Student: The target is a UPF0033 domain-containing protein from Syntrophomonadaceae, possibly just one domain of it.

Its sequence: MDKLDVRGLSCPMPVLQTKKAIDKGAKELLILGTSQVAKENVLRLVKSQGFDANLTVDEKNDWEMEIKK

The starting antibody Fv: VH: QVQLVETGGGLVQPGGSLRLSCEASEISSFPRTMTWVRQAPGKGLEWVSLISALGRTFLSDSLKGRFTVSRDNSKNTMNLEMNSLRAGDTAVYYCARKEWYGGRWIWVWGQGTTVTVSS VL: AIQLTQSPSSLSASVGDRVTITCQATHDINKKLNWYQQKPGKAPKLLIYDASNLHTGVPSRFSGSGFGTTFTFTISSLQPEDIATYFCHQGRNRQFIFGPGTKVEIK

Predicted structure:
């Protein structure tokens, strides 16, 4: 199980780091973030890559997302 | 297909305590989000608590201070400690776990365990 | 906090009838609304997720639609085995929110 912490990172780093992990072959990730913009962009990315996402925490400035393919 | 089994229900007097456990039949590759939901006789479903994949715990505001949720990943269980029980806590308690099924995340539910708070 | 209401609270219909249930949310929840079926003594069973998607193995007579604050659930042709209580459910954030339920019976 891989964790990816993108809290405190500016755009586009959350998306870039997520894509980097996926490109390295991750099939399942737990992603931590704060920005709602990052959340939406990461969601868009992971869905485009064939993953389904589960927001286990979805607060104004605090989110956790499980993704799996 | 994972199966969830709740245990620990029973008859308890007001002011008493009870510990519920939810055991999953299969170990996941990493912790899954789990939740407790209760249903009083003849009533709708009421959220009780949740524990996230990272182990962060959340409880319904009305139950804070009386209930505690925890998880033991080595035993693949979630527990609900219930203290200072009162008649309004009488319900069937269901656990549910977020599972990967058919290419999607879904909630899988247990069959429930009954808690009766009565003199 | 988001609250869900349902209408009607109960209904009675004939086999083969089209049945529609409405769920209202107090805040915009996009498409994050699910529909569950619950028969007496059983755990809730997922039918529709994210407003309109049919869960695997659910008969095609069940459908859902909606966006934002207003959602509908439809049984196109009611069958005897569809006698149950139906709940809308919003699982966004850590506090799960359920509608009060709609009891469906056969005339």
């Amino acid at each position: 199980m891989d964790k990816l912490d993108v809290r405190g990172l500016s755009c586009p780093m959350p998306v870039l780091q997520t894509k980097k992990a996926i490109d390295k072959g991750a099939k399942e990730l737990l992603i931590l973030g704060t920005s709602q913009v990052a959340k939406e962009n990461v969601l868009r990315l992971v869905k485009s890559q064939g993953f389904d996402a589960n927001l286990t925490v979805d607060e104004k400035n605090d989110w956790e997302m499980e993704i799996k393919k | 297909q994972v199966q969830l089994v709740e245990t620990g229900g029973g008859l308890v007097q007001p002011g008493g305590s009870l510990r519920l456990s939810c055991e999953a039949s299969e170990i996941s590759s990493f912790p899954r989000t789990m939740t407790w939901v209760r249903q009083a006789p003849g009533k709708g479903l009421e959220w009780v608590s949740l524990i996230s994949a990272l182990g962060r715990t959340f409880l319904s505001d009305s139950l804070k201070g009386r209930f505690t949720v925890s998880r033991d990943n080595s035993k693949n269980t979630m527990n609900l400690e219930m203290n200072s029980l009162r008649a309004g806590d009488t319900a069937v308690y269901y656990c549910a776990r977020k599972e990967w099924y058919g290419g999607r995340w879904i909630w899988v539910w247990g069959q429930g365990t009954t808690v009766t708070v009565s003199s | 906090a988001i609250q869900l209401t349902q209408s009607p609270s109960s209904l009675s219909a004939s086999v083969g009838d089209r049945v529609t249930i409405t769920c209202q949310a107090t805040h915009d929840i996009n498409k994050k609304l699910n529909w569950y079926q619950q028969k007496p003594g059983k755990a809730p069973k997922l039918l529709i997720y994210d407003a309109s998607n049919l869960h695997t193995g659910v008969p095609s007579r069940f459908s859902g639609s909606g966006f934002g604050t207003t959602f509908t659930f439809t049984i196109s042709s009611l069958q005897p085995e569809d006698i149950a209580t139906y709940f809308c459910h919003q699982g966004r954030n850590r506090q799960f929110i359920f509608g009060p339920g709609t009891k469906v019976e056969i005339k």

Where is the site?

Tutor: Mostly on strands, taking in the target's E28, L30, L32 and much of D52 to K68, plus M1 and K69 in loops. Numbering runs sequentially along each chain. All structures and binding effects here are computed predictions, not measurements.

Student: What's the predicted binding outcome of S to E at VH position 52 with W to Y at VH position 105?

Tutor: A large reduction. VH S52 hydrogen-bonds to target E64, while VH W105 lies against D52, A53, N54, E66 and K68. The variant has no reliable pose. Glutamate may repel E64 and tyrosine may cover too little, but their effects can't be separated.

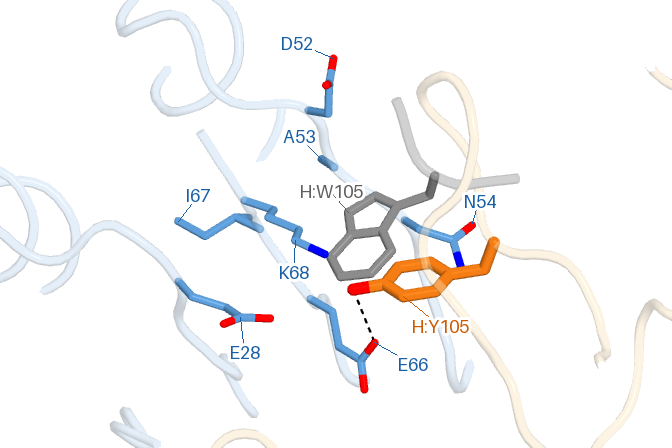
W to Y at VH position 105 near target D52, N54 and E66, with the old side chain gray, the new orange and the target blue. Throughout, dashed lines are the polar contacts of just the one model drawn; the description keeps to bonds found in a majority of the models.

Student: With L to Y at VH position 54 and R to L at VH position 104, is predicted binding stronger or weaker?

Tutor: Weaker, with no trustworthy pose. VH L54 nestles against target L30, L32 and E64, where tyrosine might be too bulky. VH R104 only grazes D52, though either edit could be responsible.

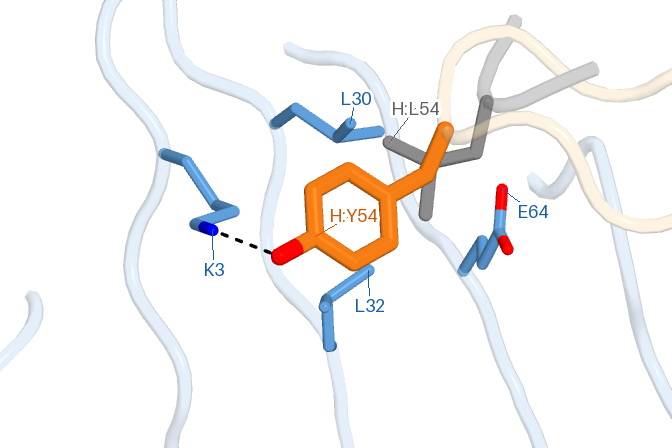
L to Y at VH position 54, near target L30, L32 and E64.

Student: Is R to S at VH position 32 with T to L at VH position 33 predicted to be better, worse or the same?

Tutor: Far worse, and the placement becomes uncertain. Serine cannot keep VH R32's salt bridge to target E28. Leucine also removes the hydroxyl of VH T33, which sits at the fringe of N54, T56 and E66.

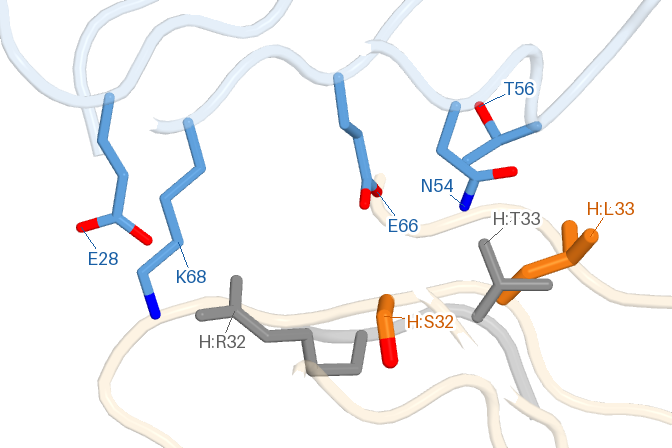
R to S at VH position 32 and T to L at 33, near target E28, T56 and E66.

Student: Is S to Y at VH position 52 with L to F at VH position 54 a predicted improvement over the incumbent?

Tutor: No, a big step backward, without a dependable pose. Rings replace both the serine that bonds to target E64 and the leucine against L30 and L32, possibly crowding this part of CDR-H2.

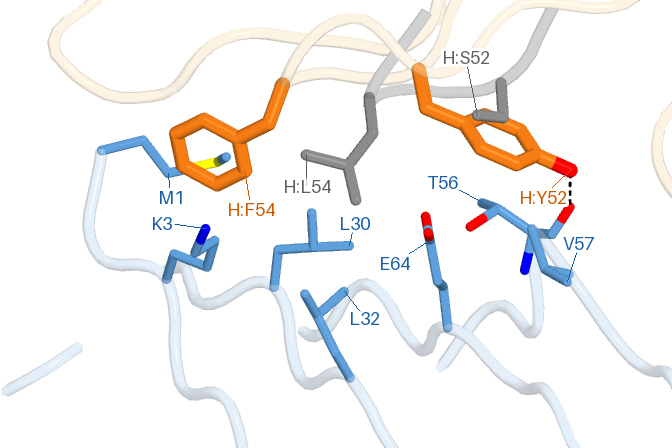
S to Y at VH position 52 and L to F at 54, near target L30, L32 and E64.

Student: What's the predicted outcome of W to F at VH position 100?

Tutor: An improvement, making this the incumbent. Tryptophan rests against target D52, K68 and K69, and phenylalanine keeps only the lysines. The smaller ring may fit their hydrocarbon stems more comfortably.

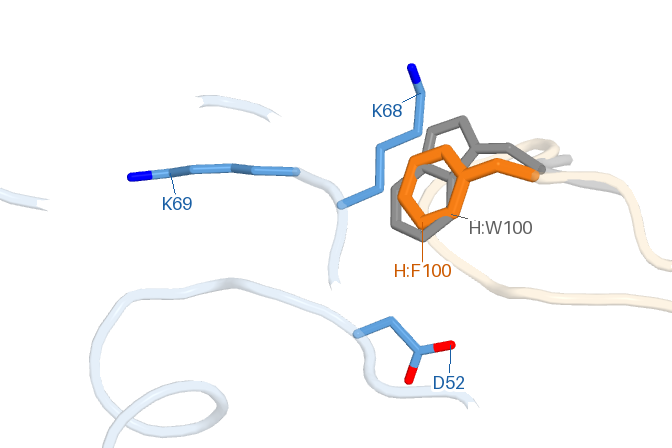
W to F at VH position 100, near target D52, K68 and K69.

Student: Stronger or weaker predicted binding for R to Q at VH position 32 with F to Y at VH position 100?

Tutor: Much weaker, with no convincing pose. Glutamine lacks the charge that pairs with target E28, and tyrosine adds a hydroxyl to the ring beside K68 and K69. Either could contribute.

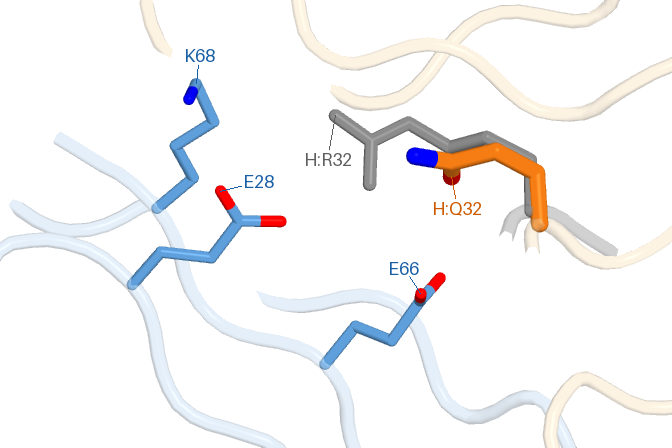
R to Q at VH position 32, overlaid on the earlier pose near target E28, E66 and K68.

Student: Is G to Y at VH position 103 predicted to be better, worse or the same?

Tutor: About the same, so the incumbent stays. Both residues merely brush target D52, and the ring apparently finds nothing to grip.

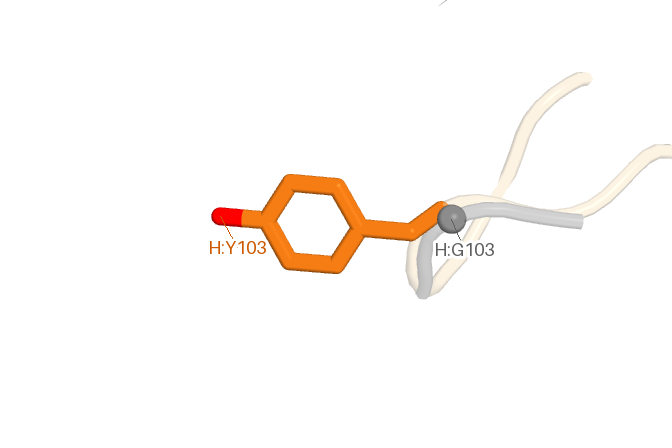
G to Y at VH position 103, with no target residue near enough to draw.

Student: Is F to Q at VH position 100 with R to K at VL position 92 an expected improvement?

Tutor: No, a long step backward. VL K92 gains packing and a hydrogen bond to the backbone of target D58, which arginine hardly reaches. But VH Q100 abandons K68 and K69, VH L54 leaves L32, and the backbone of VH W105 loses its bond to D52. Those losses plausibly outweigh the gain.

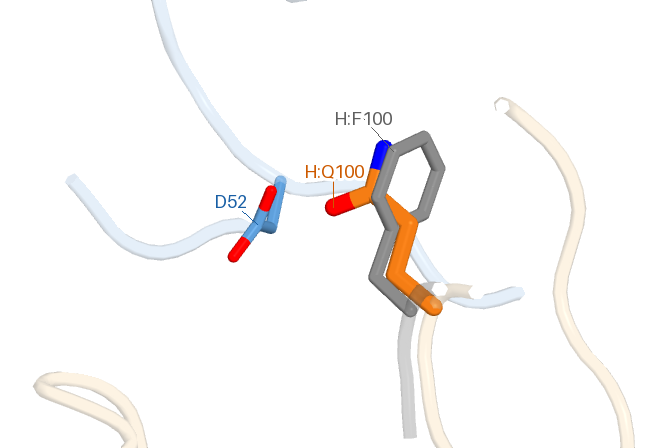
F to Q at VH position 100 near target D52, with the old binder overlaid on the new pose.

Student: What's the predicted outcome of P to H at VH position 31 with F to M at VH position 58?

Tutor: A large reduction. Histidine, like proline, only skims target E66. Methionine loses the ring's hydrophobic contact with V57, making it the likelier but unproven cause, even as VL R94 gains packing against E59.

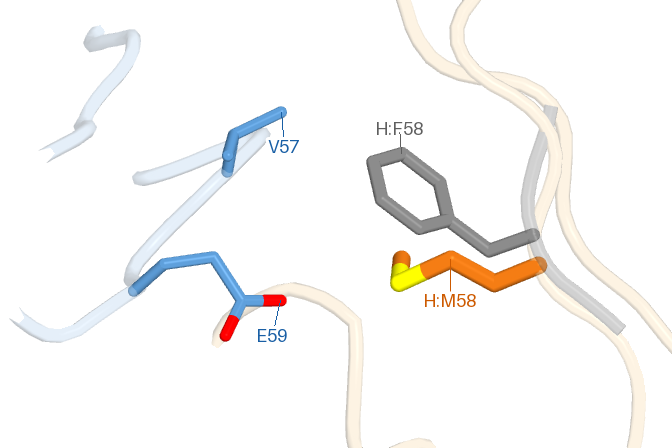
F to M at VH position 58, near target V57 and E59.

Student: Does R to G at VH position 104 make predicted binding stronger or weaker?

Tutor: Much weaker. Both residues scarcely meet target D52, so the contacts don't explain it. Glycine might loosen CDR-H3, or the positive charge might help at a distance.

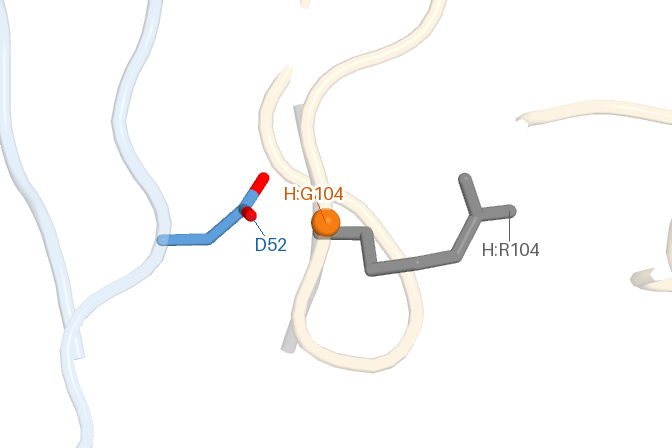
R to G at VH position 104, near target D52.

Student: Better, worse or the same in the predictions for W to K at VH position 105?

Tutor: Far worse, leaving no credible pose. Tryptophan spans target D52, A53, N54, E66 and K68 and hydrogen-bonds with D52. Lysine could complement the acids, but probably cannot replace that broad, flat surface.

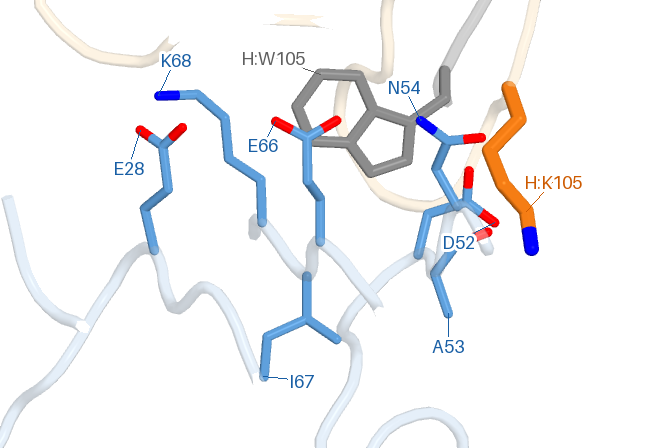
W to K at VH position 105, overlaid on the earlier pose near target D52, N54, E66 and K68.

Student: Is F to A at VH position 100 a predicted improvement?

Tutor: No, a major step backward, with the pose unresolved. A methyl group is presumably too short to replace the ring against target K68 and K69, so shrinking this position helps only so far.

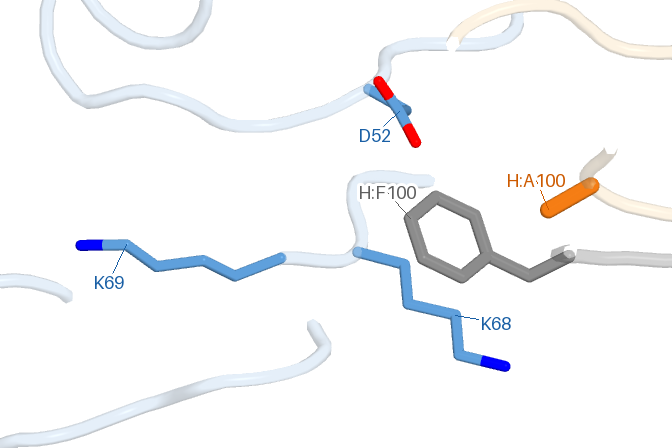
F to A at VH position 100, near target D52, K68 and K69.

Student: What's the computed binding outcome of R to Y at VH position 56?

Tutor: A large reduction. Arginine forms salt bridges with target D62 and E64 and leans on V57. Tyrosine only rests against E64, suggesting that this acidic patch needs a positive partner.

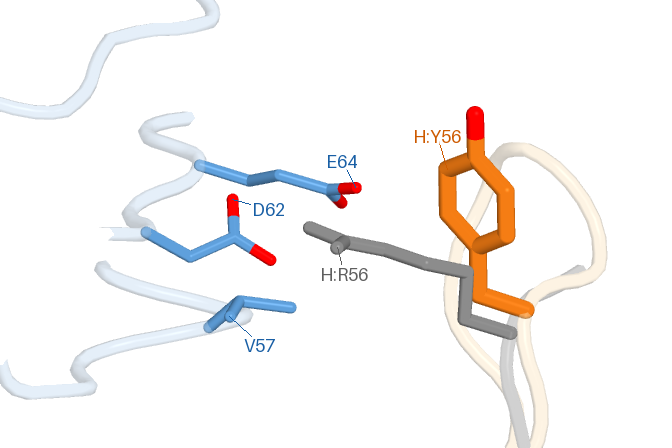
R to Y at VH position 56, near target V57, D62 and E64.

Student: Stronger or weaker predicted binding for F to V at VH position 30 with L to A at VH position 54?

Tutor: Stronger, and both edits join VH F100 in the incumbent. Valine keeps target M1 but releases L30. Alanine trades packing on L30, L32 and E64 for a hydrogen bond from its backbone to E64. VH T33 now bonds to E66, VH A53 settles against E66, and VL N93 meets D58. Smaller side chains may allow a closer approach, though neither edit can take the credit alone.

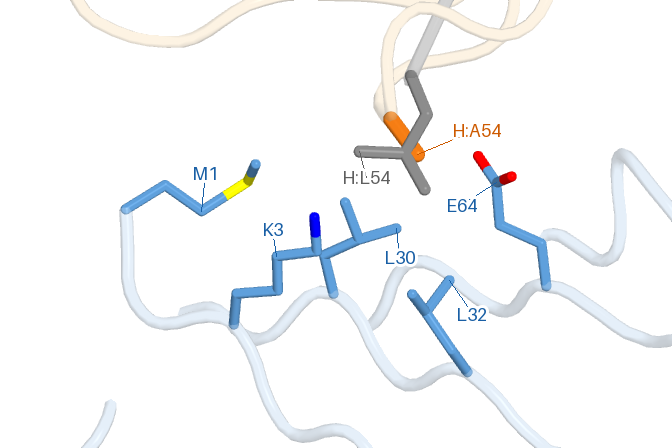
L to A at VH position 54, near target L30, L32 and E64.

Student: Is R to S at VH position 32, by itself, predicted to be better, worse or the same?

Tutor: Worse. Serine drops the salt bridge to target E28 and just grazes E66. VH T33's bond to E66 and VL N93's contact with D58 also vanish. Arginine seems worthwhile despite the like charge of target K68 nearby.

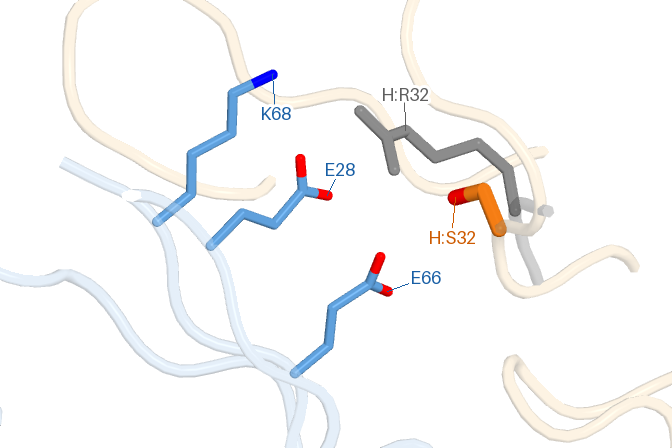
R to S at VH position 32, near target E28, E66 and K68.

Student: Is R to Y at VH position 32 a predicted improvement?

Tutor: No, a step backward. Tyrosine makes only glancing contact with target E28, E66 and K68. Bulk apparently cannot substitute for the salt bridge.

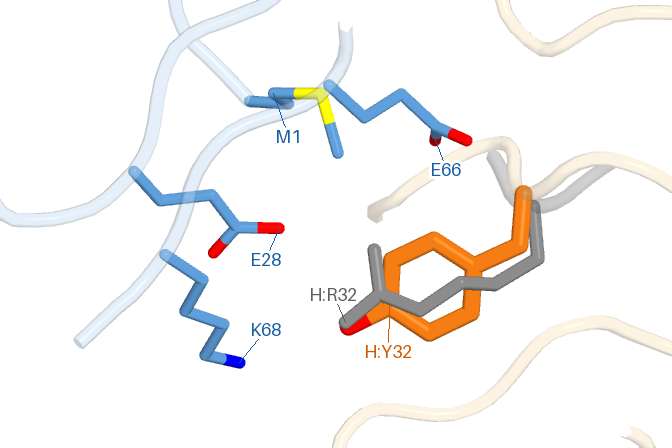
R to Y at VH position 32, near target E28, E66 and K68.

Student: Which design is best overall?

Tutor: The incumbent, carrying F to V at position 30, L to A at position 54 and W to F at position 100, all in VH. It is predicted to bind far better than the start, with moderate confidence in its interface.

Its sequence: VH: QVQLVETGGGLVQPGGSLRLSCEASEISSVPRTMTWVRQAPGKGLEWVSLISAAGRTFLSDSLKGRFTVSRDNSKNTMNLEMNSLRAGDTAVYYCARKEFYGGRWIWVWGQGTTVTVSS VL: AIQLTQSPSSLSASVGDRVTITCQATHDINKKLNWYQQKPGKAPKLLIYDASNLHTGVPSRFSGSGFGTTFTFTISSLQPEDIATYFCHQGRNRQFIFGPGTKVEIK

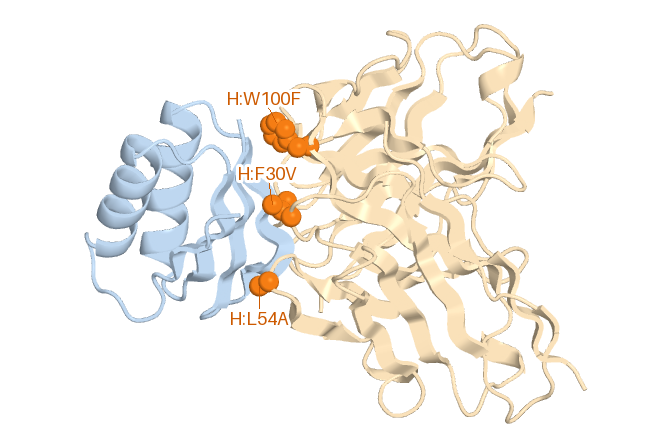
The final complex, with the target pale blue, the binder pale orange and side chains that differ from the start as orange spheres.

Student: What does this target want from a binder?

Tutor: The predictions favor positive charges facing its acids: VH R32 for E28 and VH R56 for D62 and E64. VL R94 also pairs with E59, though that position is untested. They favor tryptophan at VH 105 across the D52 to N54 strand, and phenylalanine at VH 100 against K68 and K69.

Evidence from paired edits is less direct. It supports VH F58 against V57, smaller side chains at VH 30 and 54, and the hydroxyls of VH T33 and S52 for E66 and E64.

The predictions argue against neutralizing VH 32 or 56, stripping the rings from VH 100 or 105, putting glycine at VH 104 and, more tentatively, adding bulk at VH 52 or 54.